Scientist: The target is a bacterial DUF4258 domain-containing protein, with this sequence: MTRIIYTVHAKERMAVRGITDQMVHEALEVPDERGIGYGSRTLAYRRFAQGRIKVVYVEEKEQIVVITVMWED

The starting nanobody, numbered sequentially along its chain, is: QVQLVESGGGLVQAGGSLRLSCAASGYIDSITVLGWYRQAPGKERELVAGIIFLLKKLYYADSVKGRFTISRDNAKNTVYLQMNSLKPEDTAVYYCAAKRLFPGYKTYWGQGTQVTVSS

Predicted structure:
């Protein structure tokens, strides 16, 4: 029952950059690296055949909100 | 708290097979990944195989695809790793892992079981 919510900005970046919901979910669940971002943000990184993605998210009371995603090259 | 108990490790000749078991207990309702990591001497722990429940997906590291199979007993909170065509480079301590995504990312580890593959 983990809720993952995407901002409009995150969905737009995913569409433009060819990053799928499955890729983002994999990065959140089985990251190869995690970090602390600006503010209350958390960073999750995961390598795929196409490259390494970076997922920026925040944890809210009852959900995870994905703020943006990008290829990290 | 989540408790993980591994079994099934041992010494085996190259080309042989082993089956690892991991029984999970405790507060498992928030666990979204069950799987196996391994760590060889002098190396970092690496994800070998996993069941990602929310994606309904099985993950395998490239080095074990076609040789290892992860499975789960639906009636038990037990995950298995069938390891076939074992190679000396598979020698490592194998750790069962359970991962919670929310609230707060957390990985629970078993104590590990040694797998040694002799040539």
């Amino acid at each position: 029952m983990t809720r993952i919510i995407y901002t409009v900005h995150a969905k737009e970046r995913m569409a433009v950059r060819g990053i799928t919901d499955q890729m983002v979910h994999e990065a959140l669940e089985v990251p190869d690296e995690r970090g602390i971002g600006y503010g209350s943000r958390t960073l999750a990184y995961r390598r795929f055949a196409q490259g390494r993605i970076k997922v920026v998210y925040v944890e809210e009371k009852e959900q995870i909100v994905v703020i943006t995603v990008m290829w990290e090259d | 708290q989540v408790q993980l108990v591994e079994s099934g490790g041992g010494l085996v000749q190259a080309g042989g097979s082993l089956r690892l078991s991991c029984a999970a207990s405790g507060y498992i309702d928030s666990i979204t990944v069950l799987g196996w990591y391994r760590q060889a001497p002098g190396k970092e722990r690496e994800l070998v195989a996993g069941i990602i429940f929310l994606l309904k997906k099985l993950y395998y590291a490239d080095s074990v695809k076609g040789r290892f199979t992860i499975s789960r007993d639906n009636a038990k909170n037990t995950v298995y790793l069938q390891m076939n065509s074992l190679k000396p480079e598979d020698t490592a301590v194998y750790y069962c892992a359970a991962k919670r995504l929310f609230p707060g990312y957390k990985t629970y580890w078993g104590q590990g079981t040694q797998v040694t593959v002799s040539s």

Colleague: All structures and outcomes here come from computer predictions, not measurements.

Scientist: What does I52V do in the nanobody's CDR2?

Colleague: The predicted effect is negative. Valine still rests against target E29, as isoleucine does, but binder L55 loses target Q22 and binder L101 loses target T2. Removing one carbon may shift how the loops sit. The starting design remains the running best.

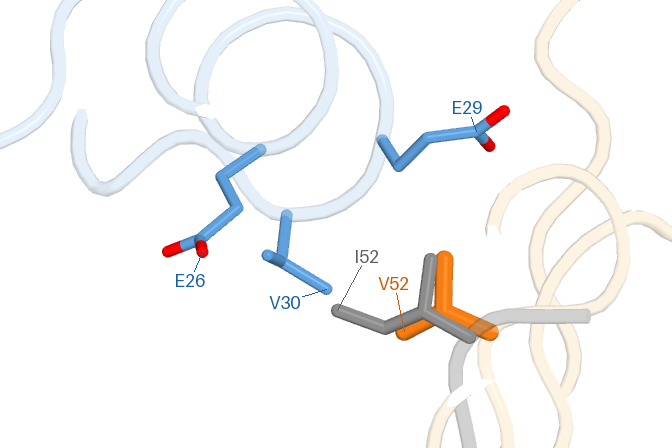
I52V near target E26, E29 and V30, with the old side chain gray, the new one orange and the target blue. The close-ups each come from a single predicted structure, whose polar contacts are dashed; some don't hold up in repeat predictions, and the text doesn't count them.

Scientist: And L54A/G104K, in CDR2 and CDR3?

Colleague: That is computed to be strongly unfavorable, with no reliable binding pose. In the running best, L54 only grazes target T2 and E29, while the G104 backbone hydrogen-bonds to target E59. Lysine might crowd that close approach, but this mutant cannot separate the two replacements.

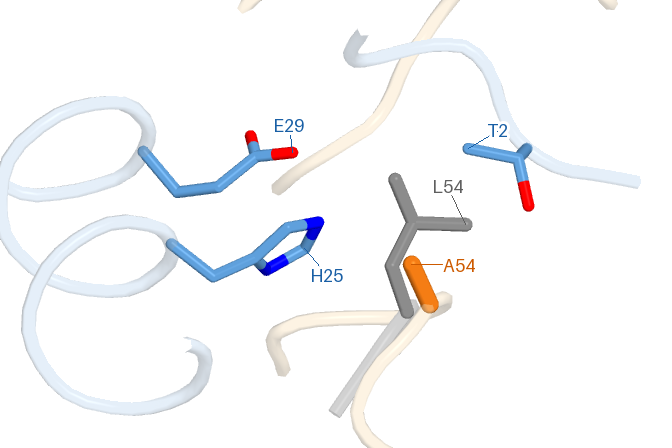
L54A near target T2, H25 and E29.

Scientist: What about K99I in CDR3?

Colleague: The predicted effect is positive, and this becomes the running best. Lysine lies against target V30, whereas isoleucine only brushes V30 and E29. However, binder Y105 gains contact with target E29. A branched, uncharged side chain may help by positioning the loop.

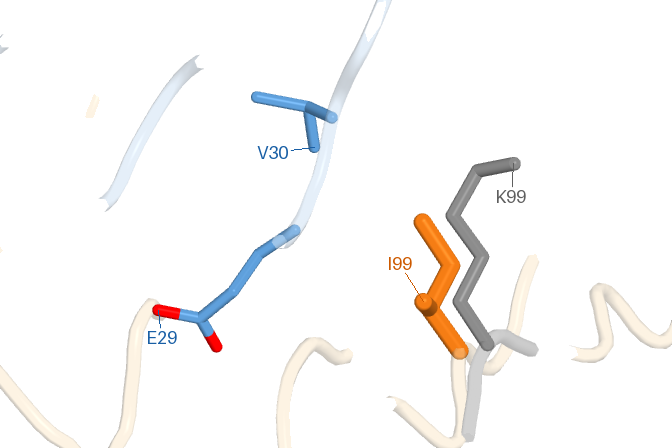
K99I beside target E29 and V30.

Scientist: How does V33A/I99V compare with that?

Colleague: It is computed to be strongly unfavorable, and the complex becomes uncertain. V33 in CDR1 sits against target E29 and V30, and I99 lightly touches the same pair. Shortening both could leave a gap there, though either might be responsible.

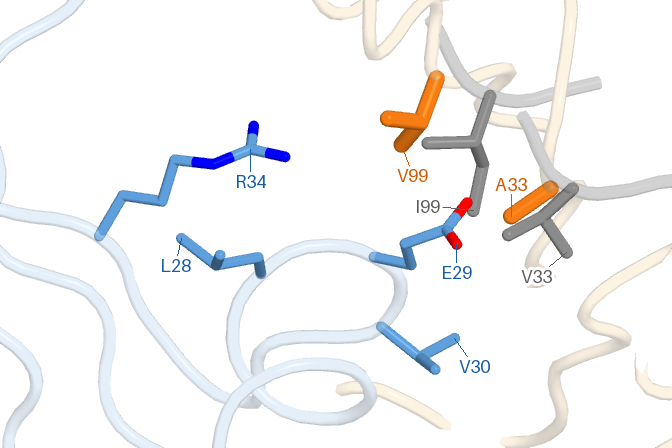
V33A/I99V near target L28, E29, V30 and R34.

Scientist: What happens with L55P in CDR2?

Colleague: The predicted effect is strongly negative, leaving no dependable pose. Leucine lies against Q22 and H25 on a target helix. Proline has less reach and restricts the backbone, so it could both remove that packing and distort the loop.

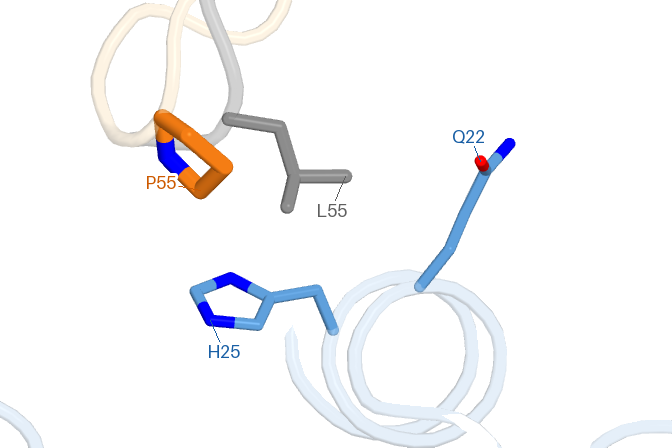
L55P overlaid on the earlier design's pose, with target Q22 and H25.

Scientist: And V33Y in CDR1?

Colleague: It is computed to be unfavorable. Tyrosine touches target E29 and V30 just as valine does, so the contacts don't explain the decline. The ring may simply fit less comfortably than a compact side chain.

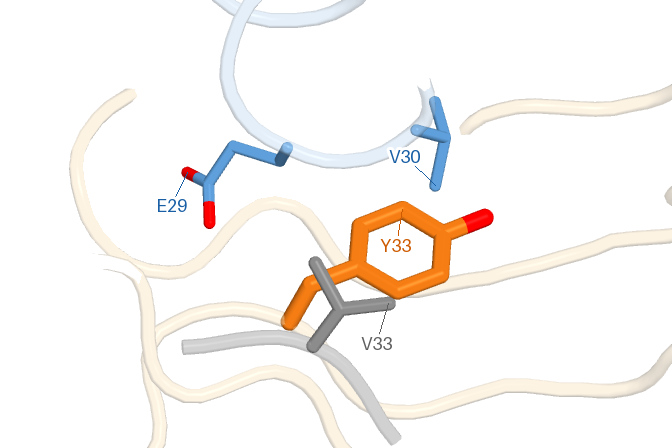
V33Y beside target E29 and V30.

Scientist: What does G104A do in CDR3?

Colleague: Its predicted effect is strongly negative, with no trustworthy pose. Glycine hydrogen-bonds to target E59 through its backbone, and it can adopt backbone angles that other residues resist. Even a methyl group seems too much here, which could also account for the earlier mutant containing G104K.

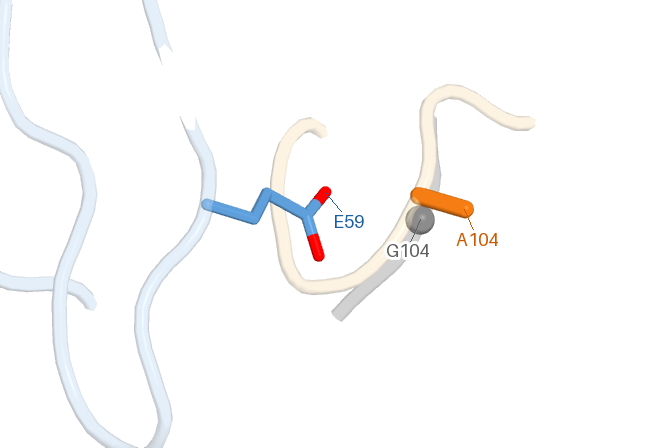
G104A overlaid on the earlier design's pose, with target E59.

Scientist: How about L55F?

Colleague: That is computed to be unfavorable. Phenylalanine keeps leucine's contacts with target Q22 and H25 and adds target D21. Touching more residues need not mean fitting better, and a nonpolar ring may be a poor neighbor for that aspartate.

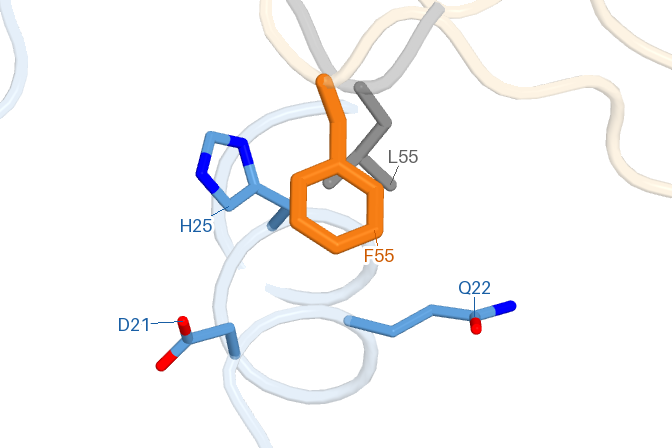
L55F beside target D21, Q22 and H25.

Scientist: What comes of F102R in CDR3?

Colleague: The predicted effect is strongly negative, and no pose is reliable. Phenylalanine lies across target E59, E62, Q63 and I64. The glutamates might seem to invite arginine, but its long, charged side chain may be hard to accommodate beside nonpolar I64.

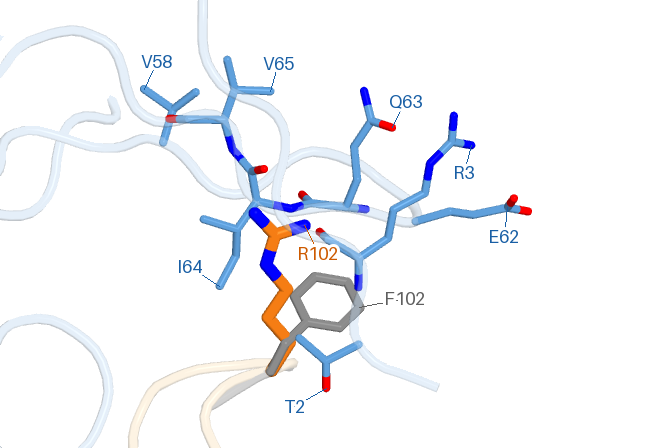
F102R overlaid on the earlier design's pose, with target residues including T2, E62, Q63 and I64.

Scientist: And T32Y in CDR1?

Colleague: It is computed to be strongly unfavorable, without a dependable pose. Threonine hydrogen-bonds to target E29. Tyrosine also has a hydroxyl, but holds it much farther from the backbone, so it probably cannot make the same bond.

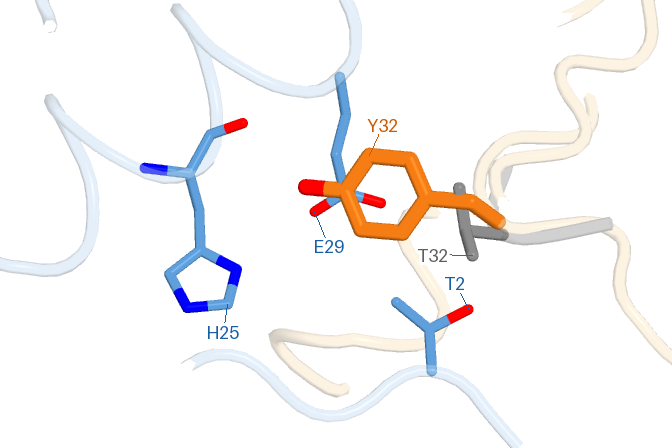
T32Y overlaid on the earlier design's pose, with target T2, H25 and E29.

Scientist: What about Y59F/Y105S, in CDR2 and CDR3?

Colleague: The predicted effect is strongly negative, and the binder's placement becomes uncertain. Binder Y59 only skims target E26 and R46. Y105 hydrogen-bonds to the backbone of target E29 and rests against E29, P31 and R34. Losing that ring is the likelier cause, although the pair doesn't prove it.

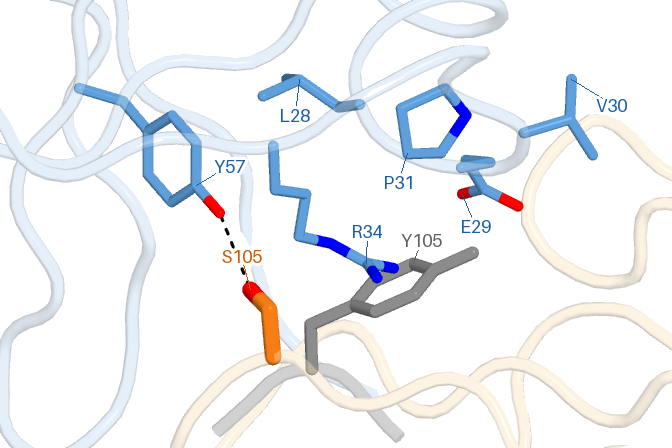
Y105S near target residues including E29, P31 and R34.

Scientist: How does L54M fare in CDR2?

Colleague: It is computed to be about neutral and is not kept. In the running best, leucine contacts target T2, H25 and E29. Flexible methionine retains these and reaches target I4, but binder L101 loses I4, so the changes may cancel.

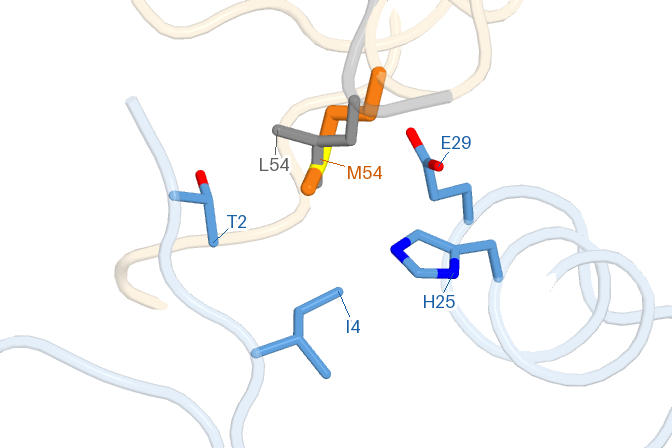
L54M beside target T2, I4, H25 and E29.

Scientist: And L54F/L101Y?

Colleague: The predicted effect is strongly negative, with no credible pose. L101 in CDR3 nestles against target T2, I4, L28 and I64, a largely hydrophobic patch, and L54 shares T2. Two rigid rings could overcrowd the area, but their separate effects are unknown.

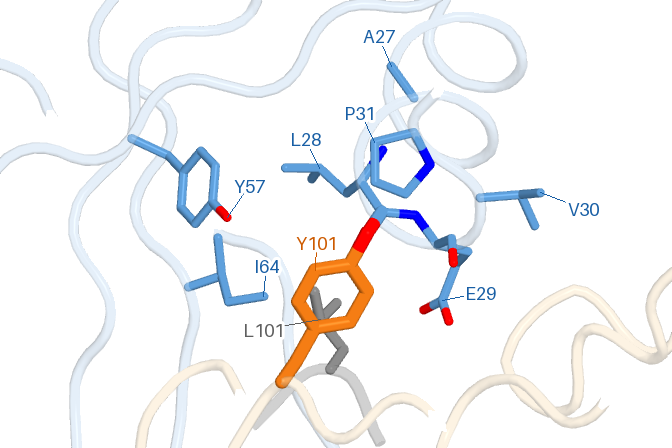
L101Y near target residues including L28, E29 and I64.

Scientist: What does S30Y/L101W do?

Colleague: That is computed to be strongly unfavorable, again without a reliable pose. S30 in CDR1 has no consistent target contact, so tryptophan overfilling leucine's hydrophobic patch is the more plausible explanation. An effect of S30Y on its own loop cannot be excluded.

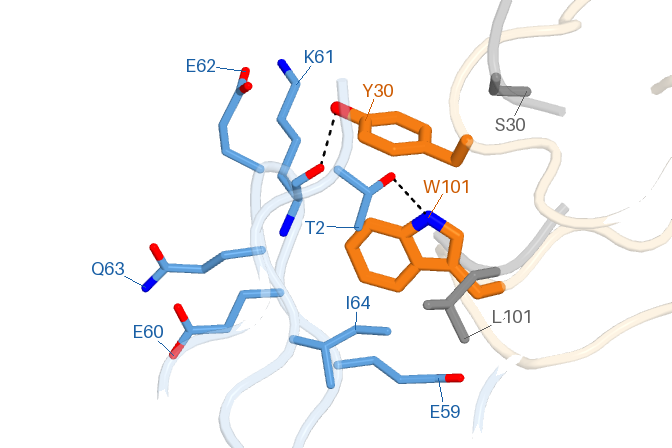
S30Y/L101W, with target residues including T2, E59 and I64.

Scientist: How about I52L/L58I, both in CDR2?

Colleague: The predicted effect is positive, and both replacements join K99I in the running best. I52 grazes target E29, while leucine also grazes E26. Position 58 has no consistent target contact either way, and binder L54 loses target T2 and H25. These contacts don't explain the gain. Altered branching may resettle the loop, but neither replacement can be credited alone.

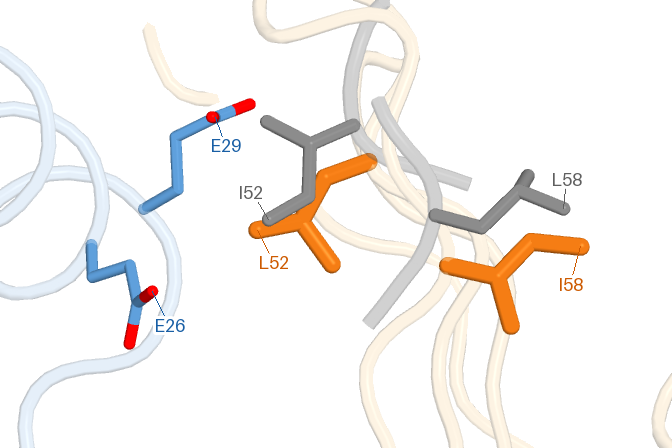
I52L/L58I, with target E26 and E29.

Scientist: What happens with Y59L/F102G?

Colleague: The predicted effect is roughly neutral, so the running best stands. Binder L59 packs against target E26, which tyrosine only skims. Glycine gives up phenylalanine's packing on target T2, E59, E62, Q63 and I64, but forms a backbone hydrogen bond to T2. Binder L101 trades target T2 for E29, and binder L54 loses E29. The ring is evidently dispensable in this combination, suggesting that F102R suffers partly from what arginine adds.

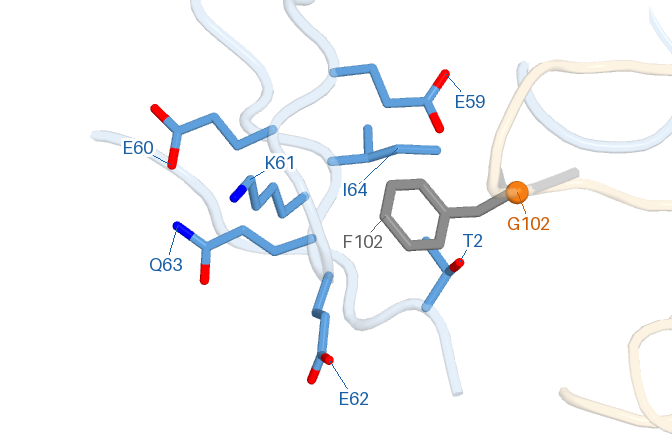
F102G near target residues including T2, E59, E62, Q63 and I64.

Scientist: And L52K/Y105D?

Colleague: It is computed to be strongly unfavorable, with no trustworthy pose. Lysine puts a charge where L52 lightly touches target E26 and E29. Aspartate removes the ring that lies against target P31 and R34 and brings a negative charge near E29. Either could hurt, despite the opposite charges available nearby.

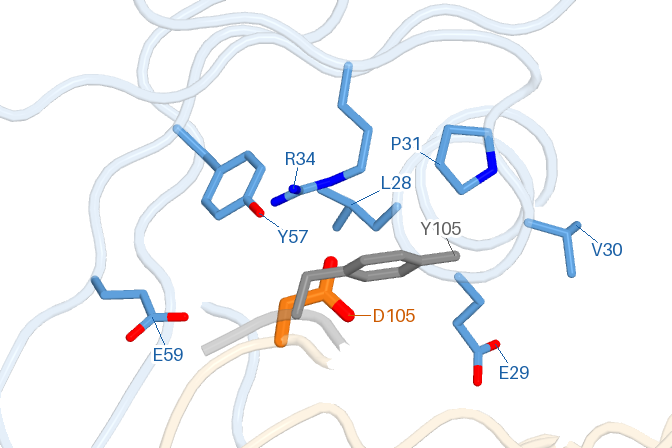
Y105D overlaid on the earlier design's pose, with target residues including E29, P31 and R34.

Scientist: What does L54H do?

Colleague: It is computed to be about neutral and is not carried forward. Leucine now contacts target E29, while histidine contacts target M1 and H25 instead, and binder L101 loses target T2. Together with L54M, this suggests a position that tolerates different chemistries.

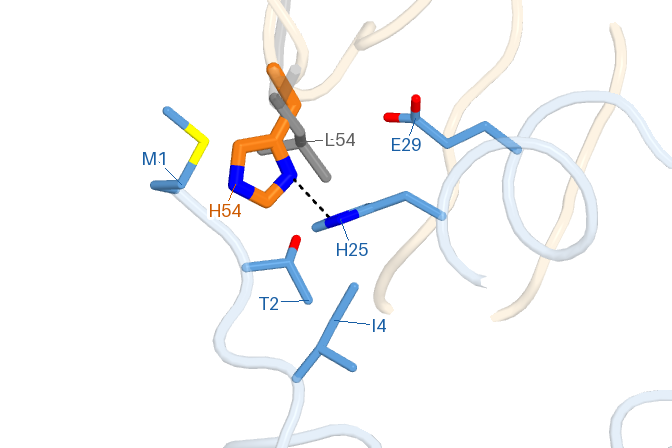
L54H near target M1, T2, I4, H25 and E29.

Scientist: And Y59L by itself?

Colleague: The predicted effect is positive, making this the running best. Tyrosine only skims target E26 and R46, whereas leucine settles against E26, perhaps along the nonpolar part of its side chain. Since Y59L/F102G is neutral, F102G appears to cancel this benefit.

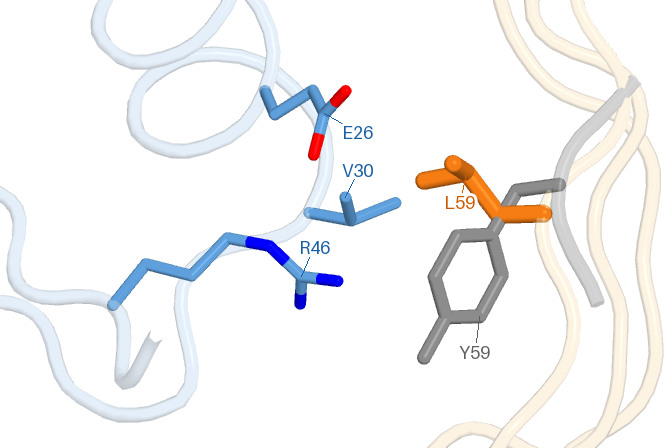
Y59L near target E26, V30 and R46.

Scientist: Which design is best overall?

Colleague: The one carrying I52L/L58I/Y59L/K99I. Its modelled interface is confident, and it is computed to be far more favorable than the start. Its sequence is: QVQLVESGGGLVQAGGSLRLSCAASGYIDSITVLGWYRQAPGKERELVAGILFLLKKILYADSVKGRFTISRDNAKNTVYLQMNSLKPEDTAVYYCAAIRLFPGYKTYWGQGTQVTVSS

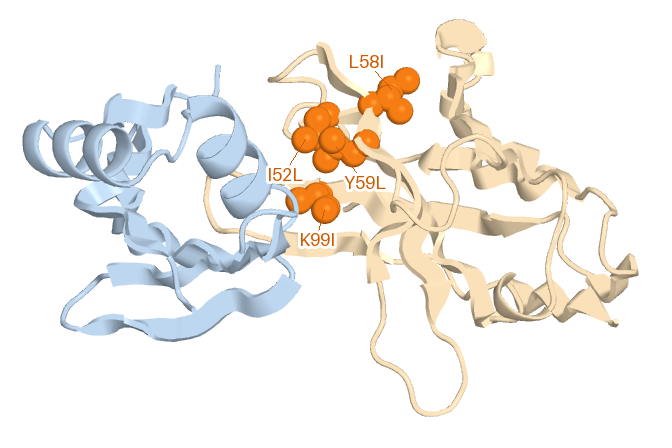
The final complex, with the target pale blue, the binder pale orange and side chains that differ from the start as orange spheres.

Scientist: What does this target want from a binder?

Colleague: The predictions favor close, mostly nonpolar packing around target E29 and V30, with a few well-placed polar bonds. Binder T32 supplies a short hydrogen-bonding side chain for E29, compact V33 covers both residues, and framework L47 meets V30. Along the target helix, binder L55 suits Q22 and H25, binder L59 suits E26, and binder K57 forms a salt bridge to E26, though no mutant tests that lysine.

In CDR3, they favor glycine at 104 for its backbone bond to target E59, phenylalanine at 102 against target E62 to I64, and isoleucine over lysine at 99. L101 on target L28 and I64, and Y105 on target E29, P31 and R34, also look worth keeping, although both are replaced only in double mutants. In CDR2, L52 and I58 are favored as a pair, and position 54 has some freedom.

The predictions argue against large rings at binder positions 32, 33 and 55 and probably 101, valine at 52, proline at 55, arginine at 102, and even a small side chain at 104. Although the target's surface is acidic, the favored replacements are all aliphatic, and no mutant that adds a charge is predicted to improve binding.